Mutating an antibody Fv against an AP2-like integrase N-terminal domain

The binder covers the target's extended N-terminal segment and the start of the following strand, together with neighbouring loops and helical patches. The target is an AP2-like integrase N-terminal domain-containing protein from Streptosporangiaceae, possibly a single domain of it.

Target sequence: MNLSYDVKLWEIKRNQSSKAPSYVVRWAVGRKERSRSFRTKALAESFLSDLRQAAKRGEAFDIDTGLPVSIAQSKKT

Starting Fv: VH: EVQLVESGGGLVQPGGSLRLSCAASGFTISDNLISWVRQAPGKGLEWVSLITRFGNTFYADSVKGRFIISRDNSKNTLYLQMNSLRAEDTAVYYCARINDHLAMDVWGQGTTVTVSS VL: DIQLTQSPSFLSASVGDRVTITCRASQGIYYLLAWYQQKPGKAPKLLIYGASNLQSGVPSRFSGSGSGTEFKLTISSLQPEDFATYYCQQVGRVPGNTFGQGTRLEIK

Predicted structure:
Amino acid sequence: MNLSYDVKLWEIKRNQSSKAPSYVVRWAVGRKERSRSFRTKALAESFLSDLRQAAKRGEAFDIDTGLPVSIAQSKKT
Amino acid sequence: EVQLVESGGGLVQPGGSLRLSCAASGFTISDNLISWVRQAPGKGLEWVSLITRFGNTFYADSVKGRFIISRDNSKNTLYLQMNSLRAEDTAVYYCARINDHLAMDVWGQGTTVTVSS
Amino acid sequence: DIQLTQSPSFLSASVGDRVTITCRASQGIYYLLAWYQQKPGKAPKLLIYGASNLQSGVPSRFSGSGSGTEFKLTISSLQPEDFATYYCQQVGRVPGNTFGQGTRLEIK
């Protein structure tokens, strides 16, 4: 298992496509960059806020999932 | 081959300042998570501060606002600037490397700080 | 802040005994716990990471178990060189007190 306290978060990027817009959250845990797309800005902001709060608290992140262990373990159960 | 060596400890009066150094060899300090941990005489281990690879810093409440962690990548050295020192800061200060399991796998031998009139 | 409480604080045992040290967290920390050994005048040495994984170079008589709020370090057959103080550490969050208060193990 690979863990880190190193977290970098970028601002939400809106991707405009001819079919539907999407909102992309980009972040890094350790040296591994991640992204996740959401249909709405509200969903992207909620996700980013969860990540930002975990990083601010100095929580351990799972490098393989890119999520705080608290969230990664919750999704596995 | 991998080594951390602390220096800069000594005797200082309350209210004084001291800067500790932690020289790394066998690995690059800017590529790693490094922490300061202290141990008062006859007492347990107390985490003090950590700097991340991205340069984010964290401090124990007991030292926040008084201690400043930093690094000089050209010298492969971590620092702890200790200001407004108190008797309760008397301890052996270790630096330690944090691995990919968030455990401290490399420790220095420590440097002693004594805060006394 | 997450508080770690070790029990017992002091333990006296004979060579060959099976020894168990418990670490309890004030809130759930999943598997995010490490164990260290410290001998007088020396820096701590990592024994166990991720609650149950043996660090390279550590004798196999050491083992770790537990998750959530309760964790155990076990020495299956105590050796004279195991006389030391043992610390647990929570690694789930950086700030705060991250170490237990220690368990001093002495030989009877």
């Amino acid at each position: 298992m690979n863990l880190s306290y190193d977290v970098k978060l970028w601002e939400i990027k809106r991707n405009q496509s001819s079919k539907a817009p999407s909102y992309v959250v980009r972040w890094a845990v350790g040296r591994k960059e991640r992204s996740r797309s959401f249909r709405t800005k509200a969903l992207a902001e909620s996700f980013l806020s969860d990540l930002r709060q975990a990083a601010k608290r100095g929580e351990a992140f799972d490098i393989d999932t890119g999520l705080p262990v608290s969230i990664a373990q919750s999704k596995k159960t | 081959e991998v080594q951390l060596v602390e220096s800069g400890g000594g005797l200082v009066q309350p209210g004084g300042s001291l800067r500790l150094s932690c020289a790394a060899s066998g690995f690059t300090i800017s590529d790693n998570l490094i922490s300061w941990v202290r141990q008062a005489p006859g007492k347990g281990l107390e985490w003090v501060s950590l700097i991340t690879r991205f340069g984010n810093t964290f401090y124990a409440d007991s030292v926040k606002g008084r201690f400043i962690i930093s690094r000089d990548n050209s010298k492969n050295t971590l620092y702890l600037q200790m200001n407004s020192l108190r008797a309760e800061d008397t301890a052996v200060y270790y630096c330690a490397r944090i691995n990919d399991h968030l455990a401290m796998d490399v420790w220095g031998q420590g440097t002693t700080v004594t805060v006394s009139s | 802040d997450i508080q770690l409480t070790q029990s017992p604080s002091f333990l006296s045992a004979s060579v060959g005994d099976r020894v168990t040290i418990t670490c309890r967290a004030s809130q759930g920390i999943y598997y995010l716990l490490a164990w260290y050994q410290q001998k007088p005048g020396k820096a701590p040495k990592l024994l166990i990471y991720g609650a149950s994984n043996l660090q390279s170079g550590v004798p196999s008589r050491f083992s770790g178990s537990g998750s959530g709020t309760e964790f155990k370090l076990t020495i299956s057959s105590l050796q004279p060189e195991d006389f030391a103080t043992y610390y647990c550490q929570q690694v789930g969050r950086v700030p705060g007190n991250t170490f237990g208060q220690g368990t001093r193990l002495e030989i009877k």

All structures and binding effects described here are computed; none is measured. Binder residues are labelled heavy or light, and all others belong to the target. Numbering is sequential along each chain. The starting Fv is the first running best.

1. The first round is heavy F58Q + light L32Y + light G92H. Heavy Phe58 rests on Gly58, light Leu32 on Val69, and light Gly92 hydrogen-bonds to Ala60, backbone to backbone. The combination is predicted to weaken binding. Light Tyr32 reaches Met1, Leu3 and Gln73, and light His92 adds Val69, but heavy Gln58 only grazes the target and heavy Leu102 leaves Ala60. Added contacts need not mean a better fit.

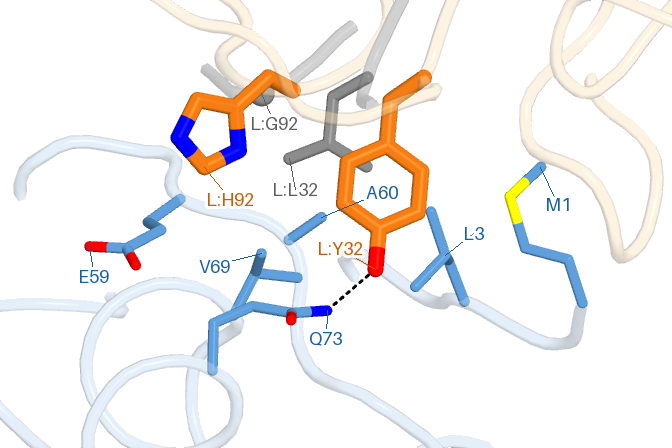
Light L32Y + G92H near Met1, Leu3, Ala60, Val69 and Gln73, with old side chains gray, new ones orange and target residues blue. These views use one predicted model apiece and draw its polar contacts as dashes; only those that persist from model to model count as bonds in the text.

2. In heavy N56Y + light Y30E + light P95E, light Tyr30 starts against Val69, Ser70 and Gln73, while heavy Asn56 skims Val7 and light Pro95 skims Arg57 and Gly58. The variant comes out behind in the prediction. Light Glu30 retains only Gln73, and heavy Thr52 and Phe54 lose hydrogen bonds to Asp6. A carboxylate probably covers nonpolar Val69 poorly, though the causes cannot be separated.

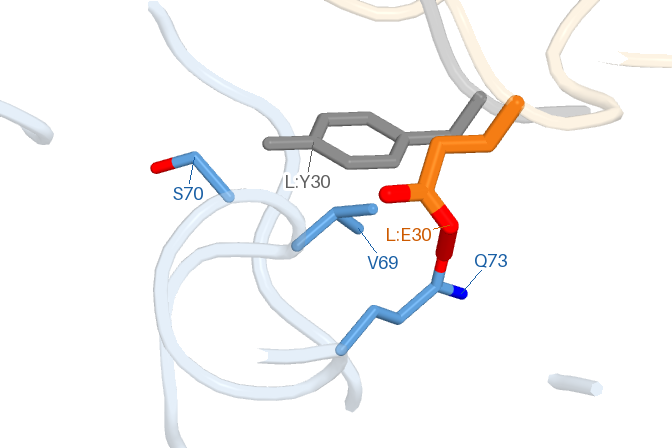
Light Y30E beside Val69, Ser70 and Gln73.

3. Heavy R53H + heavy I98L + light Y30H removes an arginine that salt-bridges Asp6 and hydrogen-bonds to Ser4, but lies near like-charged Arg31. Heavy Ile98 brushes Tyr5, and light Tyr30 covers the Val69 patch. Predicted binding is about unchanged, and the running best stays. Heavy His53 hardly engages the target, and light His30 keeps only Val69. Reduced repulsion and a new hydrogen bond from heavy Asn56 to Asp6 may compensate.

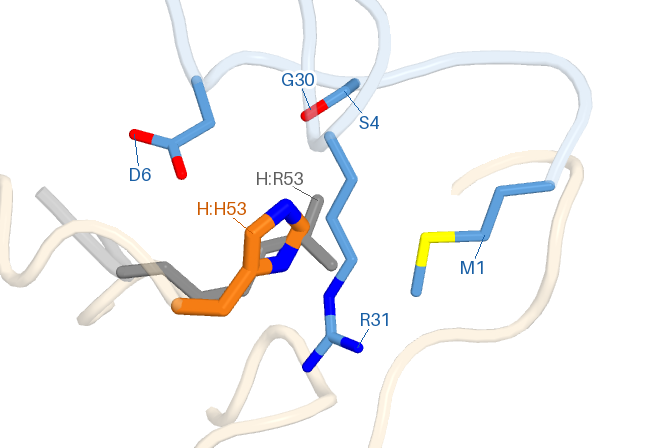
Heavy R53H with Ser4, Asp6 and Arg31.

4. Next comes heavy F54H + F58I + L102I. Heavy Phe54 lies along Asp6, Val7 and Lys8, heavy Phe58 on Gly58, and heavy Leu102 against Leu3, Ser4, Tyr5 and Ala60. The result is a poorer predicted binder. It cannot be placed reliably on the target, so no contacts explain the loss.

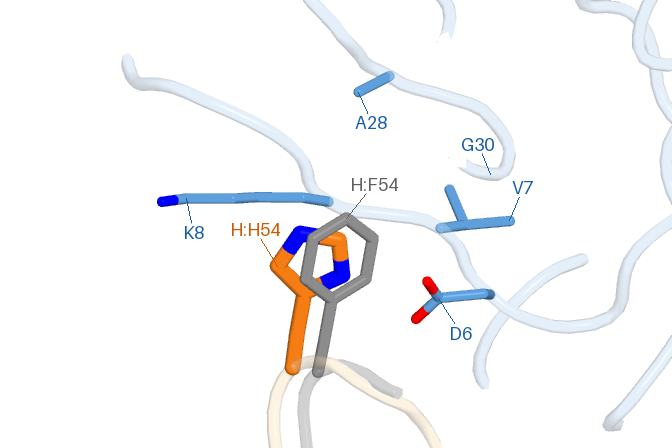
Heavy F54H near Asp6, Val7 and Lys8.

5. Heavy L33V + heavy L102D + light Y31D alters both heavy leucines touching Tyr5, and a light tyrosine touching Met1, Val69 and Gln73. This is predicted to be severely damaging. The binding geometry is uncertain, but burying a charge where heavy Leu102 sat would plausibly be costly.

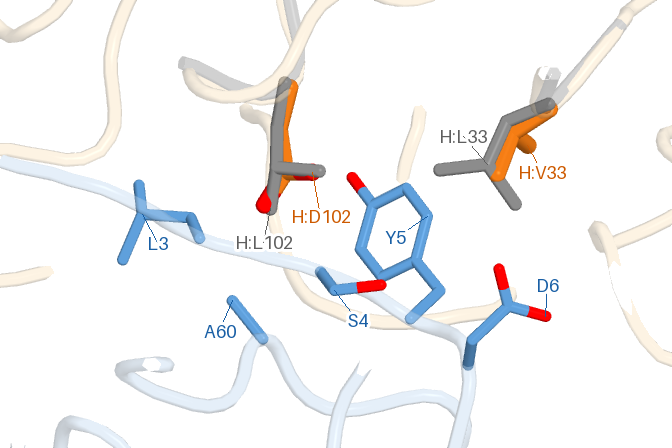
Heavy L102D + L33V overlaid on the earlier design's pose, with Leu3, Ser4, Tyr5 and Ala60.

6. Light R93H replaces an arginine that salt-bridges Glu59 while sitting close to Arg57. The mutation is predicted to be tolerated, without displacing the running best. Light His93 still leans on Glu59. Losing attraction and repulsion together may leave little net effect.

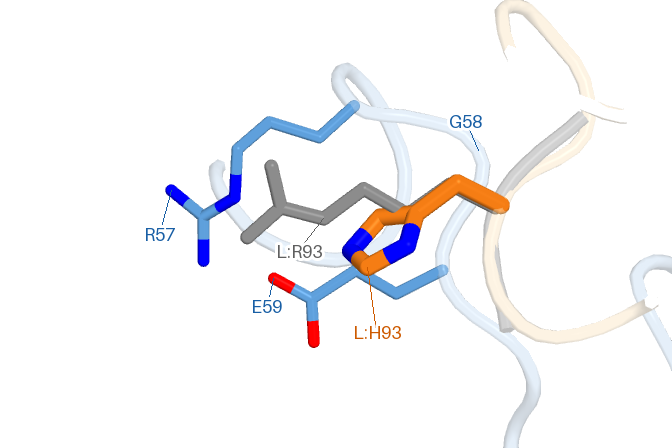
Light R93H beside Arg57, Gly58 and Glu59.

7. Light Y30W enlarges the ring lying on Val69, Ser70 and Gln73. The prediction puts it behind. Tryptophan touches the same residues, so local contacts do not explain this. Heavy Leu102 loses Ala60, perhaps because the bulkier ring shifts the fit.

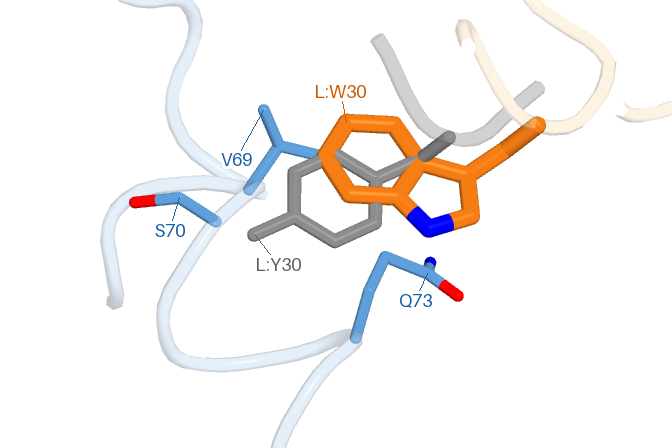
Light Y30W with Val69, Ser70 and Gln73.

8. Light G92L + V94Y + P95I changes the third light-chain loop. Light Gly92 and Val94 form backbone hydrogen bonds with Ala60 and Gly58 respectively; the valine also touches Tyr5, and light Pro95 makes only glancing contact. The set is predicted to strengthen binding and becomes the running best. Both hydrogen bonds survive, light Leu92 meets Glu59 and Val69, light Tyr94 lies on Tyr5 and Gly58, and light Ile95 settles on Gly58. Fuller nonpolar packing around an intact backbone pairing is the likely shared benefit.

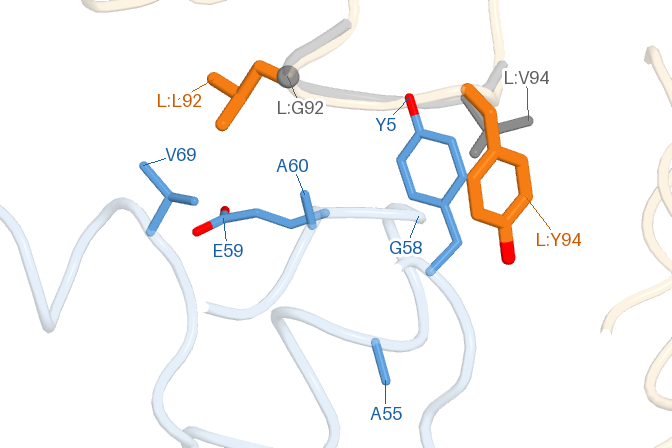
Light G92L + V94Y among Tyr5, Gly58, Glu59, Ala60 and Val69.

9. Before light L32F + V91G + R93S, light Leu32 contacts Leu3 and Val69, the light Val91 backbone hydrogen-bonds to Tyr5, and light Arg93 spans Arg57 to Glu59. The variant falls far behind in the prediction and has no dependable docking arrangement. Glycine may loosen the loop, or phenylalanine may crowd the interface.

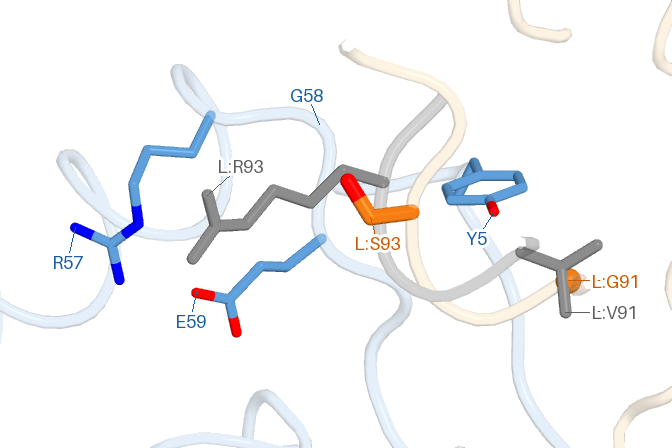
Light R93S + V91G near Tyr5, Arg57, Gly58 and Glu59.

10. Heavy F54L + light Y31S + light R93Y replaces the ring on Asp6, Val7 and Lys8, a tyrosine now without steady target contact, and the arginine beside Arg57. A better predicted binder results, and it becomes the running best. Heavy Leu54 touches Asp6 and adds a backbone hydrogen bond to it, light Ser31 stays clear of the target, and heavy Leu102 regains Ala60. Light Tyr93 covers Arg57 to Glu59 without charge repulsion, which may help, although its contribution is not isolated.

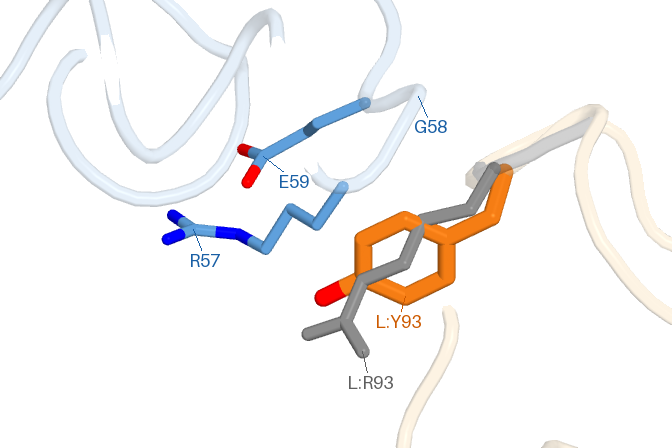
Light R93Y with Arg57, Gly58 and Glu59.

11. Heavy D100L changes a residue whose backbone pairs with that of Leu3. The mutation is predicted to be advantageous and is carried forward in the running best. Leucine keeps the hydrogen bond and adds contact with Asn2. It probably supplies packing while avoiding the cost of stripping water from a carboxylate that has no salt-bridge partner on the target.

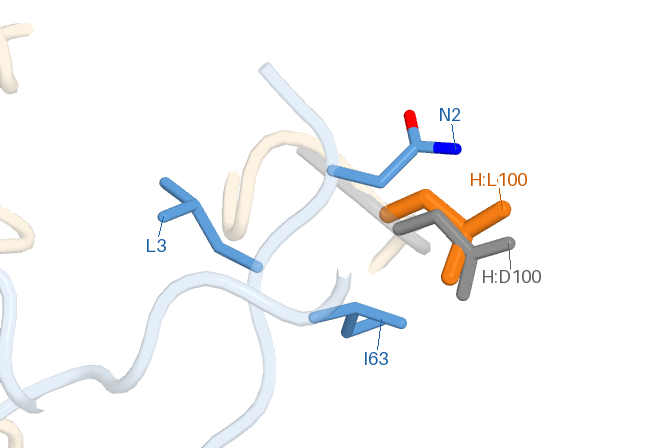
Heavy D100L near Asn2, Leu3 and Ile63.

12. Heavy I34M + heavy L100D + light Y93R changes an isoleucine with no stable target contact, the leucine on Asn2 and Leu3, and the tyrosine over Arg57 to Glu59. Binding is predicted to weaken sharply. Heavy Asp100 scarcely reaches Leu3, and light Arg93 salt-bridges Glu59 but again faces Arg57. Undoing round 11 likely accounts for part of the loss.

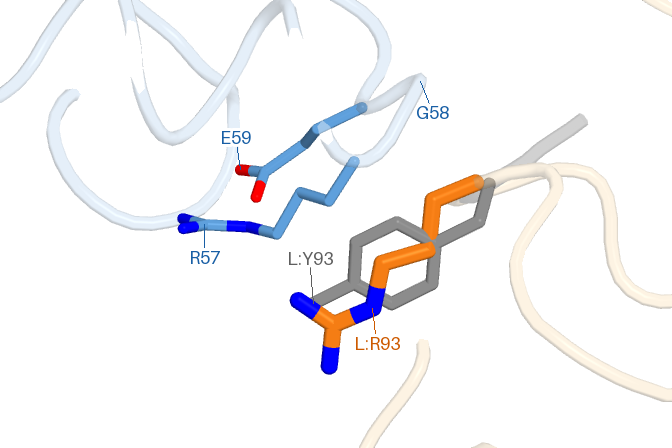
Light Y93R beside Arg57, Gly58 and Glu59.

13. Heavy L54S + heavy L102F + light L92D replaces leucines that touch, in order, Asp6, the Leu3 to Tyr5 stretch with Ala60, and Val69. The variant is a much poorer predicted binder, with no trustworthy placement. Phenylalanine may be too bulky, and aspartate would bring a negative charge near Glu59 and nonpolar Val69.

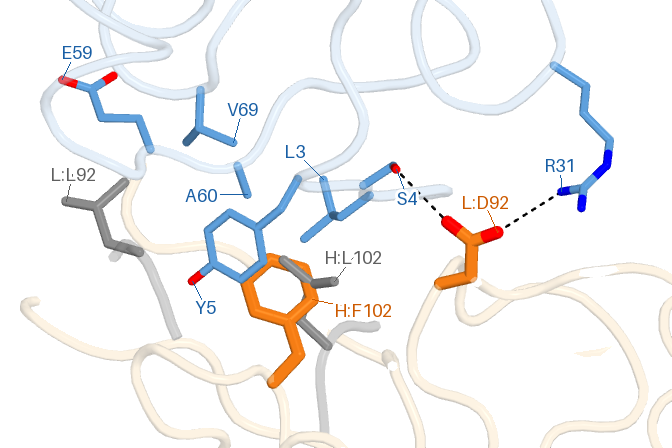
Heavy L102F + light L92D with Leu3, Tyr5, Glu59, Ala60 and Val69.

14. Light Y93T shrinks the side chain covering Arg57 to Glu59. The prediction shows essentially no change, and the running best keeps tyrosine. Threonine hydrogen-bonds to the backbone of Arg57 and Gly58, apparently making up for the lost ring.

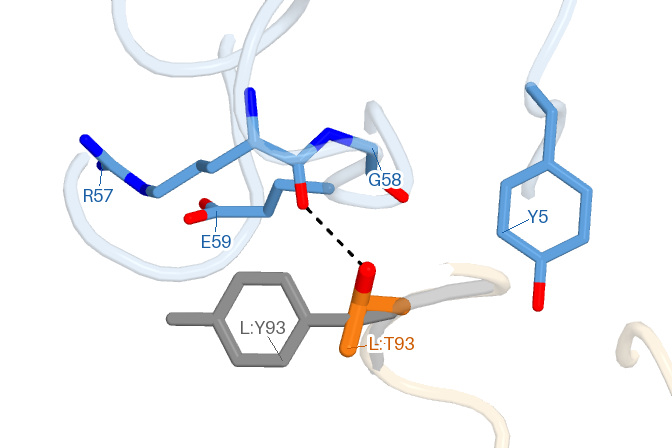
Light Y93T near Arg57, Gly58 and Glu59.

15. Heavy L100F + heavy L102I + light Y30F alters the residues on Asn2, on Leu3 to Tyr5 and Ala60, and on the Val69 patch, respectively. The set is predicted to be strongly damaging. Both phenylalanines retain their predecessors' contacts, but heavy Ile102 misses Ala60, and light Tyr93 and Ile95 leave Gly58. Isoleucine also features in round 4, suggesting that its branching near the backbone fits poorly here.

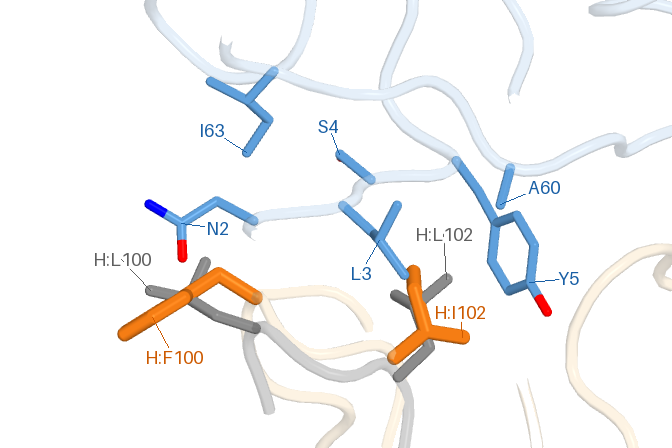
Heavy L102I + L100F with Asn2, Leu3, Tyr5 and Ala60.

16. In heavy D31E + light Y93I + light I95M, heavy Asp31 starts salt-bridged to Arg31, light Tyr93 over Arg57 to Glu59, and light Ile95 on Gly58. The variant comes out far behind in the prediction. The salt bridge persists, but light Ile93 moves toward Tyr5, light Met95 disengages, and light Leu92 loses its hydrogen bond to Ala60. The light loop probably slips out of register.

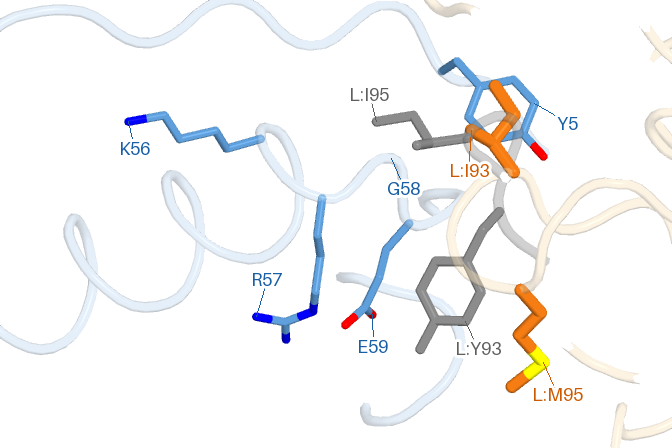
Light Y93I + I95M with Tyr5, Arg57, Gly58 and Glu59.

The best design overall is that of round 11, carrying heavy F54L + D100L and light Y31S + G92L + R93Y + V94Y + P95I. It is a far better predicted binder than the start, with a confidently modelled interface.

Final Fv: VH: EVQLVESGGGLVQPGGSLRLSCAASGFTISDNLISWVRQAPGKGLEWVSLITRLGNTFYADSVKGRFIISRDNSKNTLYLQMNSLRAEDTAVYYCARINLHLAMDVWGQGTTVTVSS VL: DIQLTQSPSFLSASVGDRVTITCRASQGIYSLLAWYQQKPGKAPKLLIYGASNLQSGVPSRFSGSGSGTEFKLTISSLQPEDFATYYCQQVLYYIGNTFGQGTRLEIK

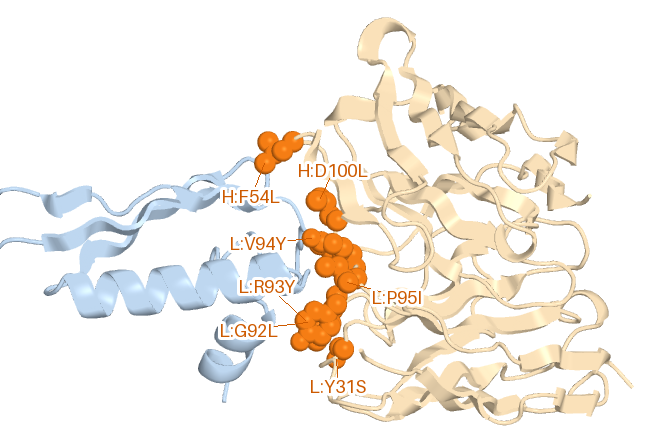
The final complex, with the target pale blue, the binder pale orange and side chains that differ from the start as orange spheres.

The predictions favor backbone hydrogen bonds to Leu3, Tyr5, Gly58 and Ala60, surrounded by well-fitted, largely nonpolar side chains. Heavy Leu33, heavy Leu102 and light Tyr94 gather around Tyr5, while light Tyr30, Leu32 and Leu92 cover Val69, and light Ile95 meets Gly58. Heavy 100 prefers leucine to aspartate, the clearest isolated gain. On the polar side, heavy Thr52, Arg53 and Leu54 engage Asp6, and heavy Asp31 pairs with Arg31, though the arginine appears replaceable. Light 93 needs no salt bridge, and tyrosine and threonine serve about equally.

The predictions argue against tryptophan at light 30. With less certainty, because these mutations come in groups, they also disfavor replacing heavy Leu102, putting acidic side chains against Val69, and disturbing the light loop's backbone pairing with Gly58 and Ala60.